Editing a minibinder against a Spirabiliibacterium VOC family protein

The binder covers an exposed strand on its target, a VOC family protein from Spirabiliibacterium, along with a neighbouring stretch of helix and several loops. This surface mixes nonpolar side chains with lysines and aspartates.

Target sequence: MTQPHFLQAQLPTLAEQLAGFEQQISALAQEIGLTLSNYEIDHIALRVNTPERGQAWLAVLQDNGEVISSNIINGRPIYLIKLREPLHLFAQSIAVVELPMPKKPYPIEGWEHIEVVLPTRAGETPSQWCARVIEQFDLKAKTALCLKIDAPKGAGEGLDNTTIAITKLDNSKNKCCIKLHSHSIIEVIDSESEFS

Starting binder, 78 residues: QSAGYVIYLYSVKAPYLDEFIRVVRRALPDYEIEKEPDPALDGGNYIITVIMPEDDEDKQEEYEELAEKFEERVRRRR

Structure prediction before any mutation:
Amino acid sequence: MTQPHFLQAQLPTLAEQLAGFEQQISALAQEIGLTLSNYEIDHIALRVNTPERGQAWLAVLQDNGEVISSNIINGRPIYLIKLREPLHLFAQSIAVVELPMPKKPYPIEGWEHIEVVLPTRAGETPSQWCARVIEQFDLKAKTALCLKIDAPKGAGEGLDNTTIAITKLDNSKNKCCIKLHSHSIIEVIDSESEFS
Amino acid sequence: QSAGYVIYLYSVKAPYLDEFIRVVRRALPDYEIEKEPDPALDGGNYIITVIMPEDDEDKQEEYEELAEKFEERVRRRR
């Protein structure tokens, strides 16, 4: 008999959310015309509202994986944990979980977004990548979406980590998001190490 | 320290454009707002661009909520 995934045993509230999260993300992906099976989903992200719960979740994730990054971003640590037992969602194995420590409360705790790798083409600038992705999926023409584009920060970063975050404006209290970016999180971490 | 920016894109139907711009300018008076017609044929839509510093997370969330509430209001008028 197969052992249950550690999430089901040790973080059952998060395990219970996975099916609903998968349904919501799949519906958003369908609306934007993104066929998830064509792309790598390199990590999945959580939101937590209190430092105490954040530390409790981190402790379980660390017992079941390895912290591969703990950078301070906007005044709080953001942990990336590579799980020994990956999550299986979207017909993929997803091994990396993002856990930002809270800065302020979110409307809903739990699974919040996936990050999907859409690789750059040879010689493509970050602006050209953004324009191509927006055009490829006709994102400007799709009403009831909000796009958030993180522009490059400038010198000091190894790889350009420009992202397009896509959220549906539908009054959902469970505000799920798909983030598109040009480099996997592992490539970004390796790039930051090299330049640090 | 950070020189990063966040750029929001949101498509607004032409009849609601002036109302949306007015609401955004009242809530976010110090931020850049640009509008451009949707290039699609018979569009009747405008793409609204709002540019904010990356580290101003409170204002980012305020804009996101404003856009969500505006979209809901538009749906209810149908």
């Amino acid at each position: 008999m197969t052992q249950p995934h550690f999430l089901q045993a040790q973080l059952p509230t998060l395990a219970e959310q996975l099916a609903g999260f998968e349904q919501q993300i799949s519906a958003l992906a369908q609306e934007i015309g993104l066929t998830l099976s064509n792309y790598e989903i390199d990590h999945i992200a959580l939101r937590v509202n209190t430092p105490e719960r954040g530390q409790a979740w981190l402790a379980v994730l660390q017992d079941n994986g390895e912290v591969i990054s703990s950078n301070i971003i906007n005044g709080r640590p953001i942990y990336l944990i590579k799980l020994r037992e990956p999550l299986h969602l979207f017909a993929q194995s997803i091994a990396v979980v993002e856990l930002p420590m809270p800065k302020k409360p979110y409307p809903i705790e739990g699974w919040e977004h996936i990050e999907v790798v859409l690789p750059t083409r040879a010689g493509e600038t970050p602006s050209q990548w953004c324009a191509r992705v927006i055009e490829q999926f006709d994102l400007k023409a799709k009403t009831a979406l909000c796009l958030k584009i993180d522009a490059p920060k400038g010198a000091g970063e190894g790889l350009d980590n420009t992202t397009i975050a896509i959220t549906k404006l539908d009054n959902s209290k469970n505000k799920c998001c798909i983030k598109l970016h040009s480099h996997s999180i592992i490539e970004v971490i390796d790039s930051e190490s090299e330049f640090s | 320290q950070s020189a990063g920016y966040v750029i929001y894109l949101y498509s607004v139907k032409a009849p609601y454009l002036d109302e949306f711009i007015r609401v955004v300018r009242r809530a976010l008076p110090d931020y850049e707002i640009e509008k451009e017609p949707d290039p699609a044929l018979d569009g009747g839509n405008y793409i609204i661009t709002v540019i904010m510093p990356e580290d101003d997370e409170d204002k980012q969330e305020e804009y996101e909520e404003l856009a969500e509430k505006f979209e809901e209001r538009v749906r209810r008028r149908r």

All structures and outcomes here are computed predictions, and none has been tested by experiment.

At the start, the binder's first strand pairs through its backbone with target L147, I149 and A151. Its second helix presents acidic side chains to target R76, K103, K104, K148 and K175, and rests against target L169. Each step edits the incumbent, meaning the best design so far.

1. What happens to predicted binding with E61A, E71L and R75M is that it drops sharply. In the incumbent's second helix, E61 forms a salt bridge with target K104, E71 rests on target A144 and L169, and R75 hydrogen-bonds to the backbone of target L169. The variant has no reliable placement on the target. Losing polar partners may be the cause, but the edits cannot be judged separately, and all are discarded.

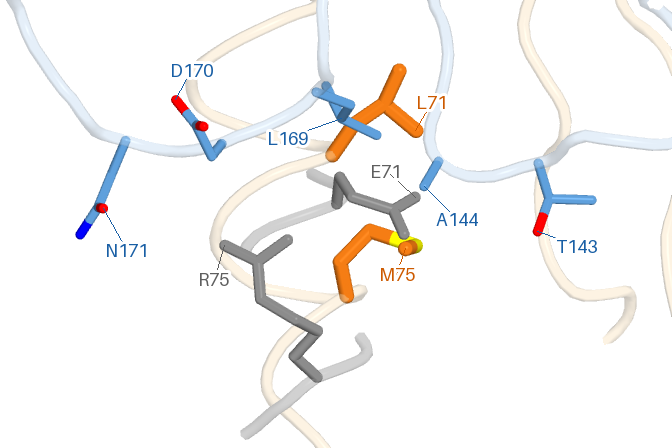
R75M and E71L near target A144, L169 and D170, with old side chains gray, new ones orange and target residues blue. Only one of the repeated predictions is pictured each time, with dashes for its possible hydrogen bonds; the text counts only contacts that most of the models share.

2. Expected effect on affinity, Q1S with Y8I: strongly detrimental. Binder Q1 has no lasting contact to lose, while Y8, in the first strand, lies against target C146 and K148. That makes the lost ring the more obvious suspect, although the variant gives no dependable complex to inspect. The starting design stays.

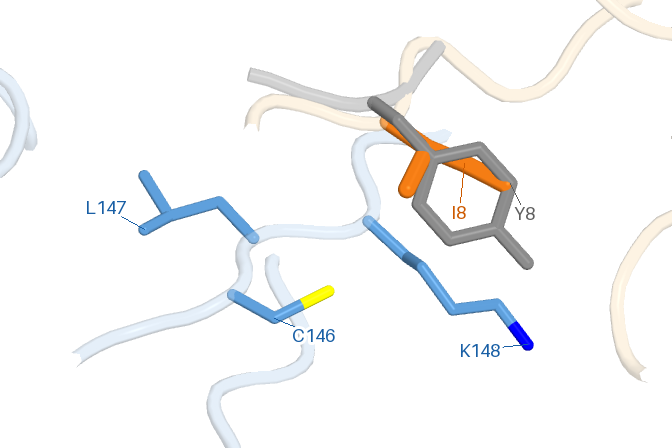
Y8I beside target C146, L147 and K148.

3. Let's talk about I7Q, E64I and E68R. Together they greatly help predicted binding, and this variant becomes the incumbent. Binder Q7 keeps the backbone hydrogen bond to target I149. In the second helix, I64 gives up a salt bridge with target K148 and only grazes target L169. Binder R68 loses the glutamate's attraction to target K175, but hydrogen-bonds to the backbone of target K168 and lies along L169. Arginine's reach may outweigh the nearby like charge, though no edit is isolated here.

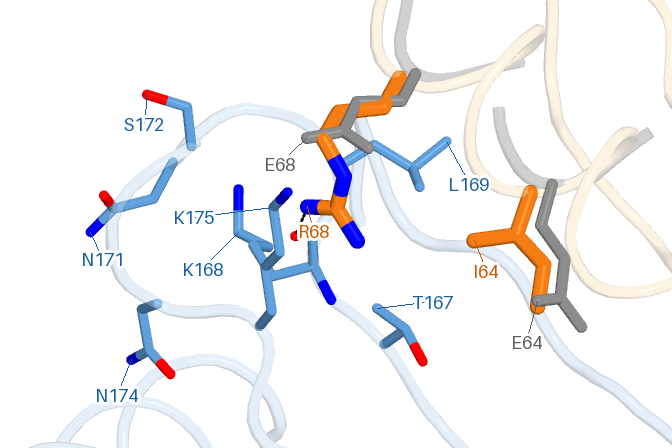
E68R and E64I with target K168, L169 and K175.

4. Basically, L41Y with E72F pushes predicted binding steeply downward. The incumbent's loop residue L41 sits on target A141, while its E72 has no consistent partner. No trustworthy bound arrangement emerges for the variant. Tyrosine may be too bulky for the leucine's spot against the target helix, and neither edit is kept.

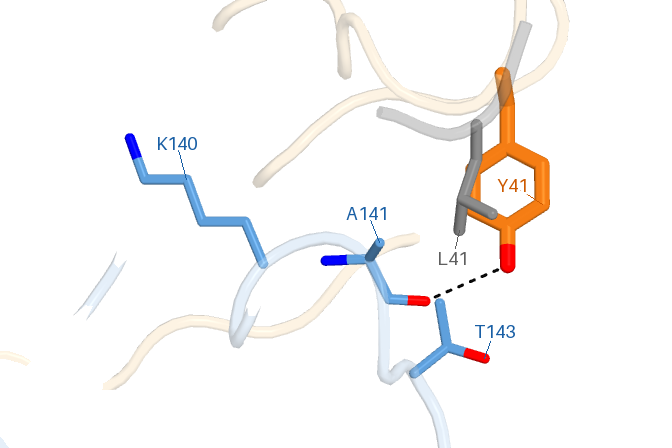
L41Y next to target K140, A141 and T143.

5. Introduced into this binder, D55A and E72F are a major setback for modelled binding. Binder D55, in a loop, only brushes target N74, and E72 holds nothing steadily, yet the variant cannot be placed with confidence. These contacts do not explain so large a loss. The incumbent stands.

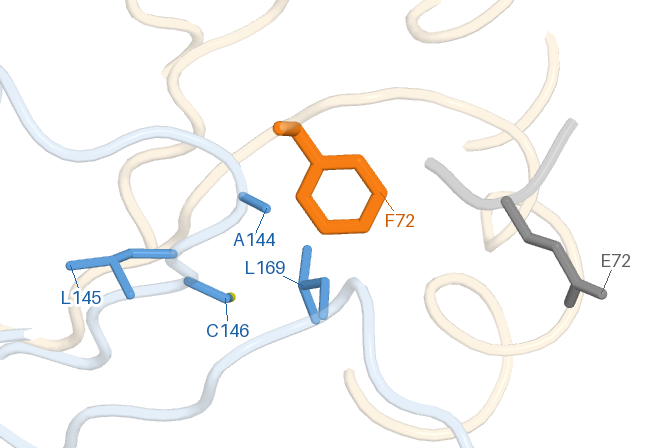
E72F, with the variant laid onto the earlier design's pose, near target A144, C146 and L169.

6. For the variant with Y8I, D38N, E71Y and E72F, the interface is predicted to bind better, and all these edits carry forward. Binder I8 still touches target K148, and loop residue N38 gains a hydrogen bond to the backbone of target K140. Binder Y71 covers target A144, L169 and D170, while F72 reaches target D170 and N171. Removing negative charge near that aspartate plausibly helps. Y8I and E72F both appeared in earlier losses, so a poor combination need not condemn each member.

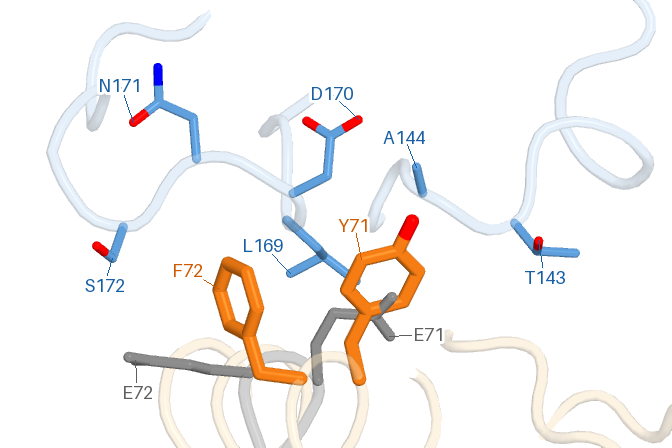
E71Y and E72F with target A144, L169, D170 and N171.

7. What happens to computed binding with V6A and Q7A is that it stays about level. Binder A6 keeps the contact with target K148 but falls short of D150. Binder A7 retains the hydrogen bond to target I149, which uses main-chain atoms and so needs no particular side chain. With no clear gain, the incumbent remains.

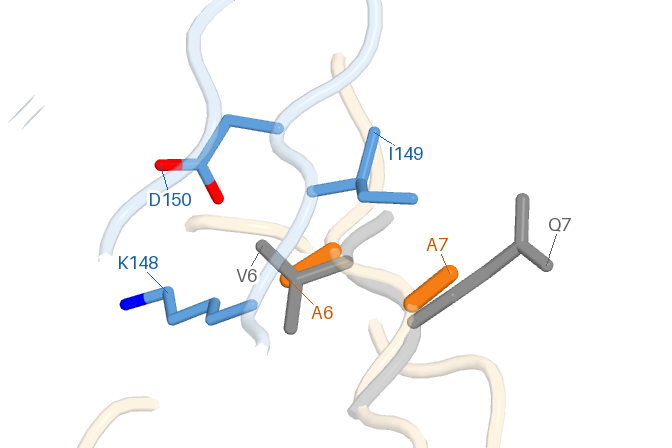
V6A and Q7A along target K148, I149 and D150.

8. Predicted effect on affinity, Y5F, L9F and I64A: detrimental. Strand pairing survives, and binder F9 meets target L147 and I149 just as leucine does. Binder A64 loses light contacts with target C146, T167 and L169, and nearby R68 lets go of the backbone of target K168. A less supported helix or a crowded strand could each account for the result. The edits are dropped.

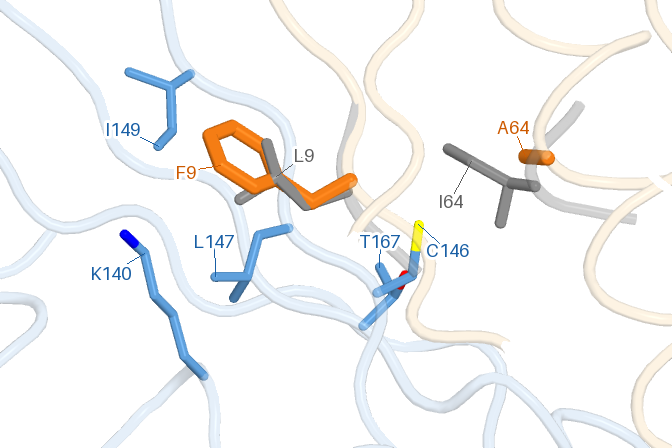
L9F and I64A near target C146, L147, I149 and T167.

9. Let's talk about A40N, L41W and R68V. They badly hurt predicted binding and are not retained. The incumbent's A40 and L41 nestle against the target helix around K140 and A141, whereas their replacements make no stable contact. The binder shifts, leaving V68 on target I149, away from the arginine's site at target K168 and L169. Disturbing the loop and the helix together probably undermines the original placement.

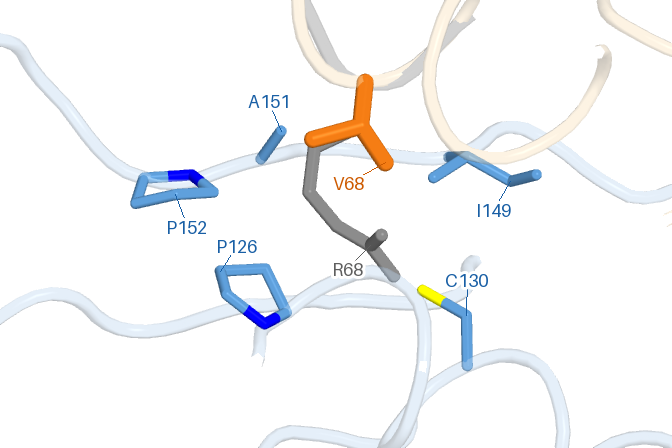
R68V, with the old binder laid onto the new pose, near target I149, A151 and P152.

10. Basically, I8V, I47Y and D55Q push expected binding downward. Binder V8 still meets target K148, and Y47, in the third strand, adds a hydrogen bond to the backbone of target K140. However, binder P39 and L41 come away from target K140 and A141, and Q55 only skims target N74. The larger tyrosine may displace the loop, costing more than its new bond returns. The incumbent is unchanged.

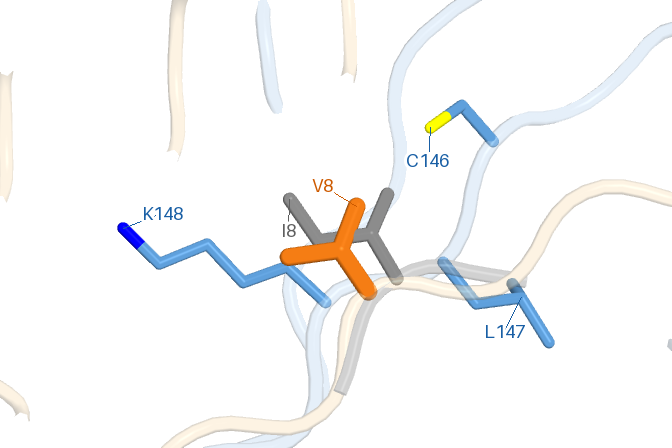
I8V beside target C146, L147 and K148.

11. Introduced into this binder, Y71N and F72T are a roughly neutral change for predicted binding, and are not adopted. Binder N71 keeps only target L169, and T72 has no regular partner, while R68 picks up a hydrogen bond to target T167. The aromatic rings therefore seem dispensable. If these positions helped in step 6, removing their glutamates may have mattered more than adding bulk.

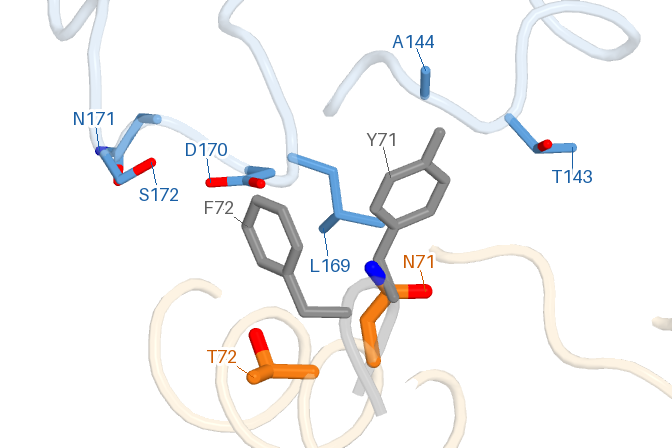
Y71N and F72T with target A144, L169, D170 and N171.

12. For the V6A, I8S and D58E variant, the modelled interface binds worse, so the incumbent stays. Binder A6 and S8 hardly reach the target strand around K148. Binder E58 loses the aspartate's salt bridge to target K104, although binder E61 takes up that partner. Since V6A was tolerated in step 7, suspicion falls on D58E and on serine, which offers little surface to a lysine's hydrocarbon stem.

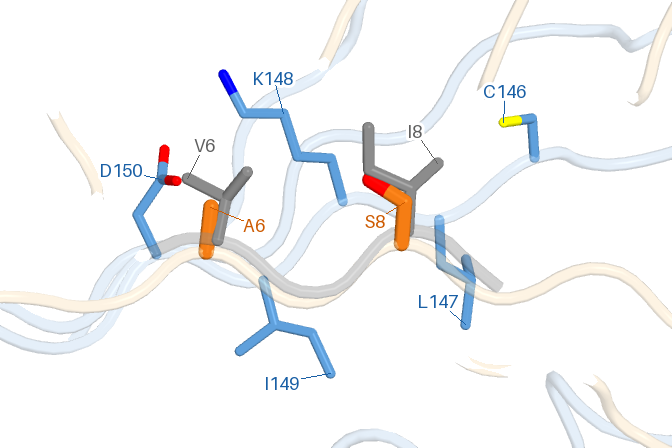
V6A and I8S along target L147, K148, I149 and D150.

13. What happens to predicted binding with Y5M, A40F and E65P is that it falls a long way. In the incumbent, Y5 pairs with the backbone of target A151, A40 fits against target K140 and A141, and E65 bridges to target K175. The variant yields no credible complex and is set aside. Proline lacks the amide hydrogen that a helix uses for bonding, and phenylalanine may crowd the loop, so either could be responsible.

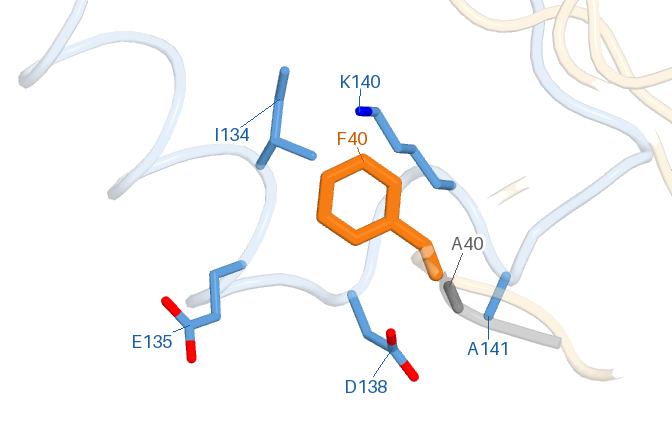
A40F, with the variant laid onto the earlier design's pose, near target D138, K140 and A141.

14. Computed effect on affinity, K13P with E54R: beneficial, making this the new incumbent. Binder position 13 has no persistent target contact before or after. Loop residue E54 pairs with target K153 but sits close to the like charge of target D150, whereas R54 lies against that aspartate and forms a salt bridge. Binder D55 also gains a backbone hydrogen bond to target N74, while Y5 loses its bond to target A151. The charge reversal is the likelier explanation, although proline could act through the fold.

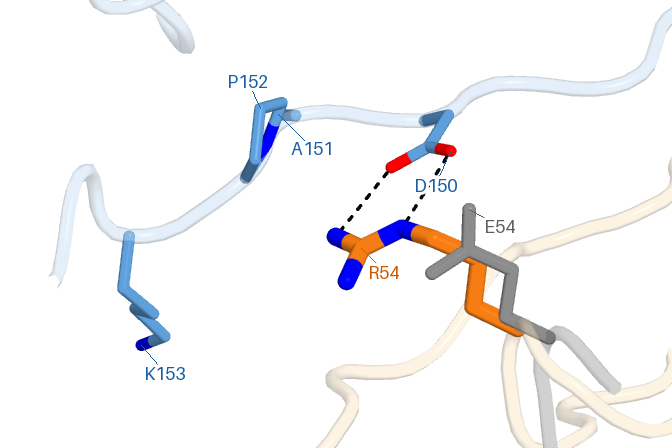
E54R near target D150, A151 and K153.

15. Let's talk about Q7Y, N45Y and R54H. They leave predicted binding about the same, and the incumbent holds. Binder Y7 preserves the pairing with target I149, and Y45 settles onto target T143. Binder H54 trades the salt bridge for hydrogen bonds to target N74 and D150. In this combination, a well-placed polar side chain appears able to stand in for arginine.

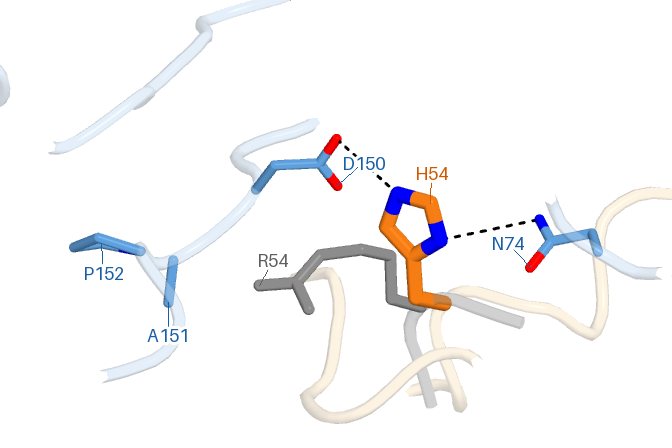
R54H with target N74, D150 and A151.

16. Basically, V6A, L9F and R54Q push modelled binding downward, and none is kept. Binder Q54 still touches target D150 and bonds to the backbone of target A151, but the salt bridge is gone. Binder A6 loses touch with target D150, while F9 keeps the leucine's partners. The missing charge may matter, though L9F also featured in the decline at step 8 and may fit poorly.

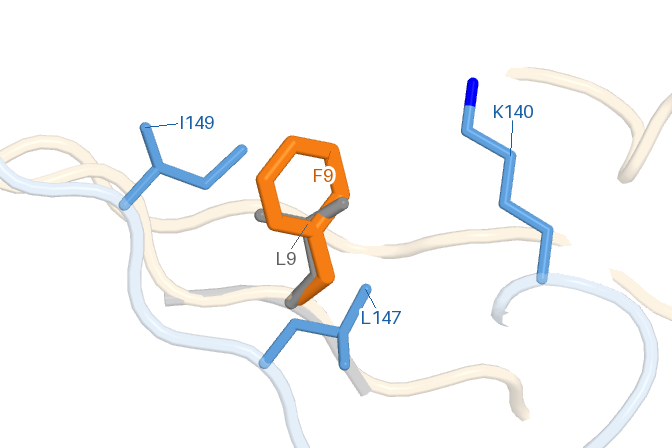
L9F near target K140, L147 and I149.

17. Introduced into this binder, Y5D, P39D and Y71K are a setback for predicted binding and are rejected. Binder D5 brings negative charge near target D150, and D39 loses the proline's contact with target K140. Binder K71 hydrogen-bonds to the backbone of target T143 and keeps L169, but leaves A144 and D170. Because position 71 accepted asparagine in step 11, the aspartates are plausible culprits, though lysine is not cleared.

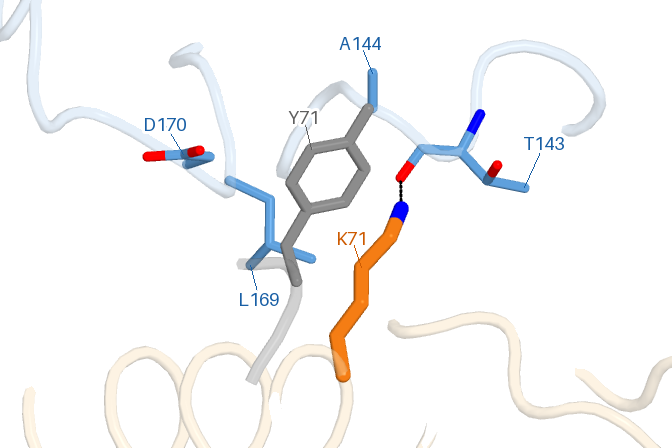
Y71K with target T143, A144, L169 and D170.

The best design is the one from step 14, predicted to bind far better than the start. It carries I7Q, Y8I, K13P, D38N, E54R, E64I, E68R, E71Y and E72F, and its interface is modelled with confidence.

Final binder: QSAGYVQILYSVPAPYLDEFIRVVRRALPDYEIEKEPNPALDGGNYIITVIMPRDDEDKQEEYIELARKFYFRVRRRR

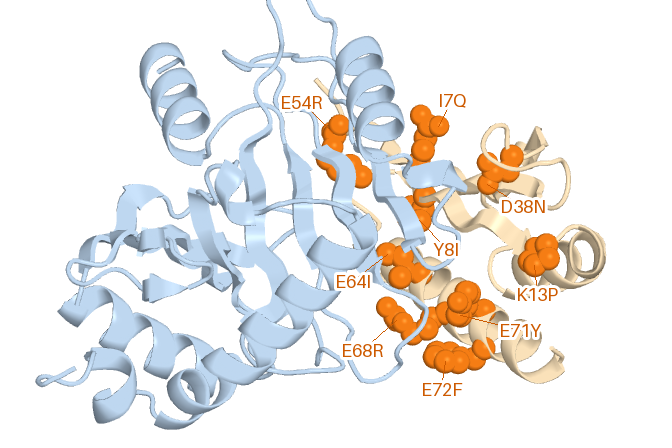
The whole final complex, with the target pale blue, the binder pale orange and side chains that differ from the start as orange spheres.

The predictions favor a binder strand paired with target L147 and I149, with isoleucine at binder position 8 against target K148 and leucine at position 9. Binder position 7 bonds through its backbone and accepts glutamine, alanine or tyrosine. Against target K140 and A141, they favor the binder loop N38, P39, A40 and L41, supported by I47. Binder position 54 does best with a side chain that bonds to target D150, either arginine or, in the combination tried, histidine.

Along the binder's second helix, the favored pattern keeps acidic E57, D58 and E65 opposite target R76, K104 and K175. Binder I64 rests on target C146, and R68 reaches the backbone of target K168. Uncharged residues at binder positions 71 and 72 suit the area around target L169 and D170, and need not be aromatic.

The predictions disfavor large rings at binder positions 9, 40, 41 and 47, smaller side chains at 8, 64 and 68, acids near target D150, and proline within the second helix. Every edit was made alongside others, so each of these preferences is an inference from combinations.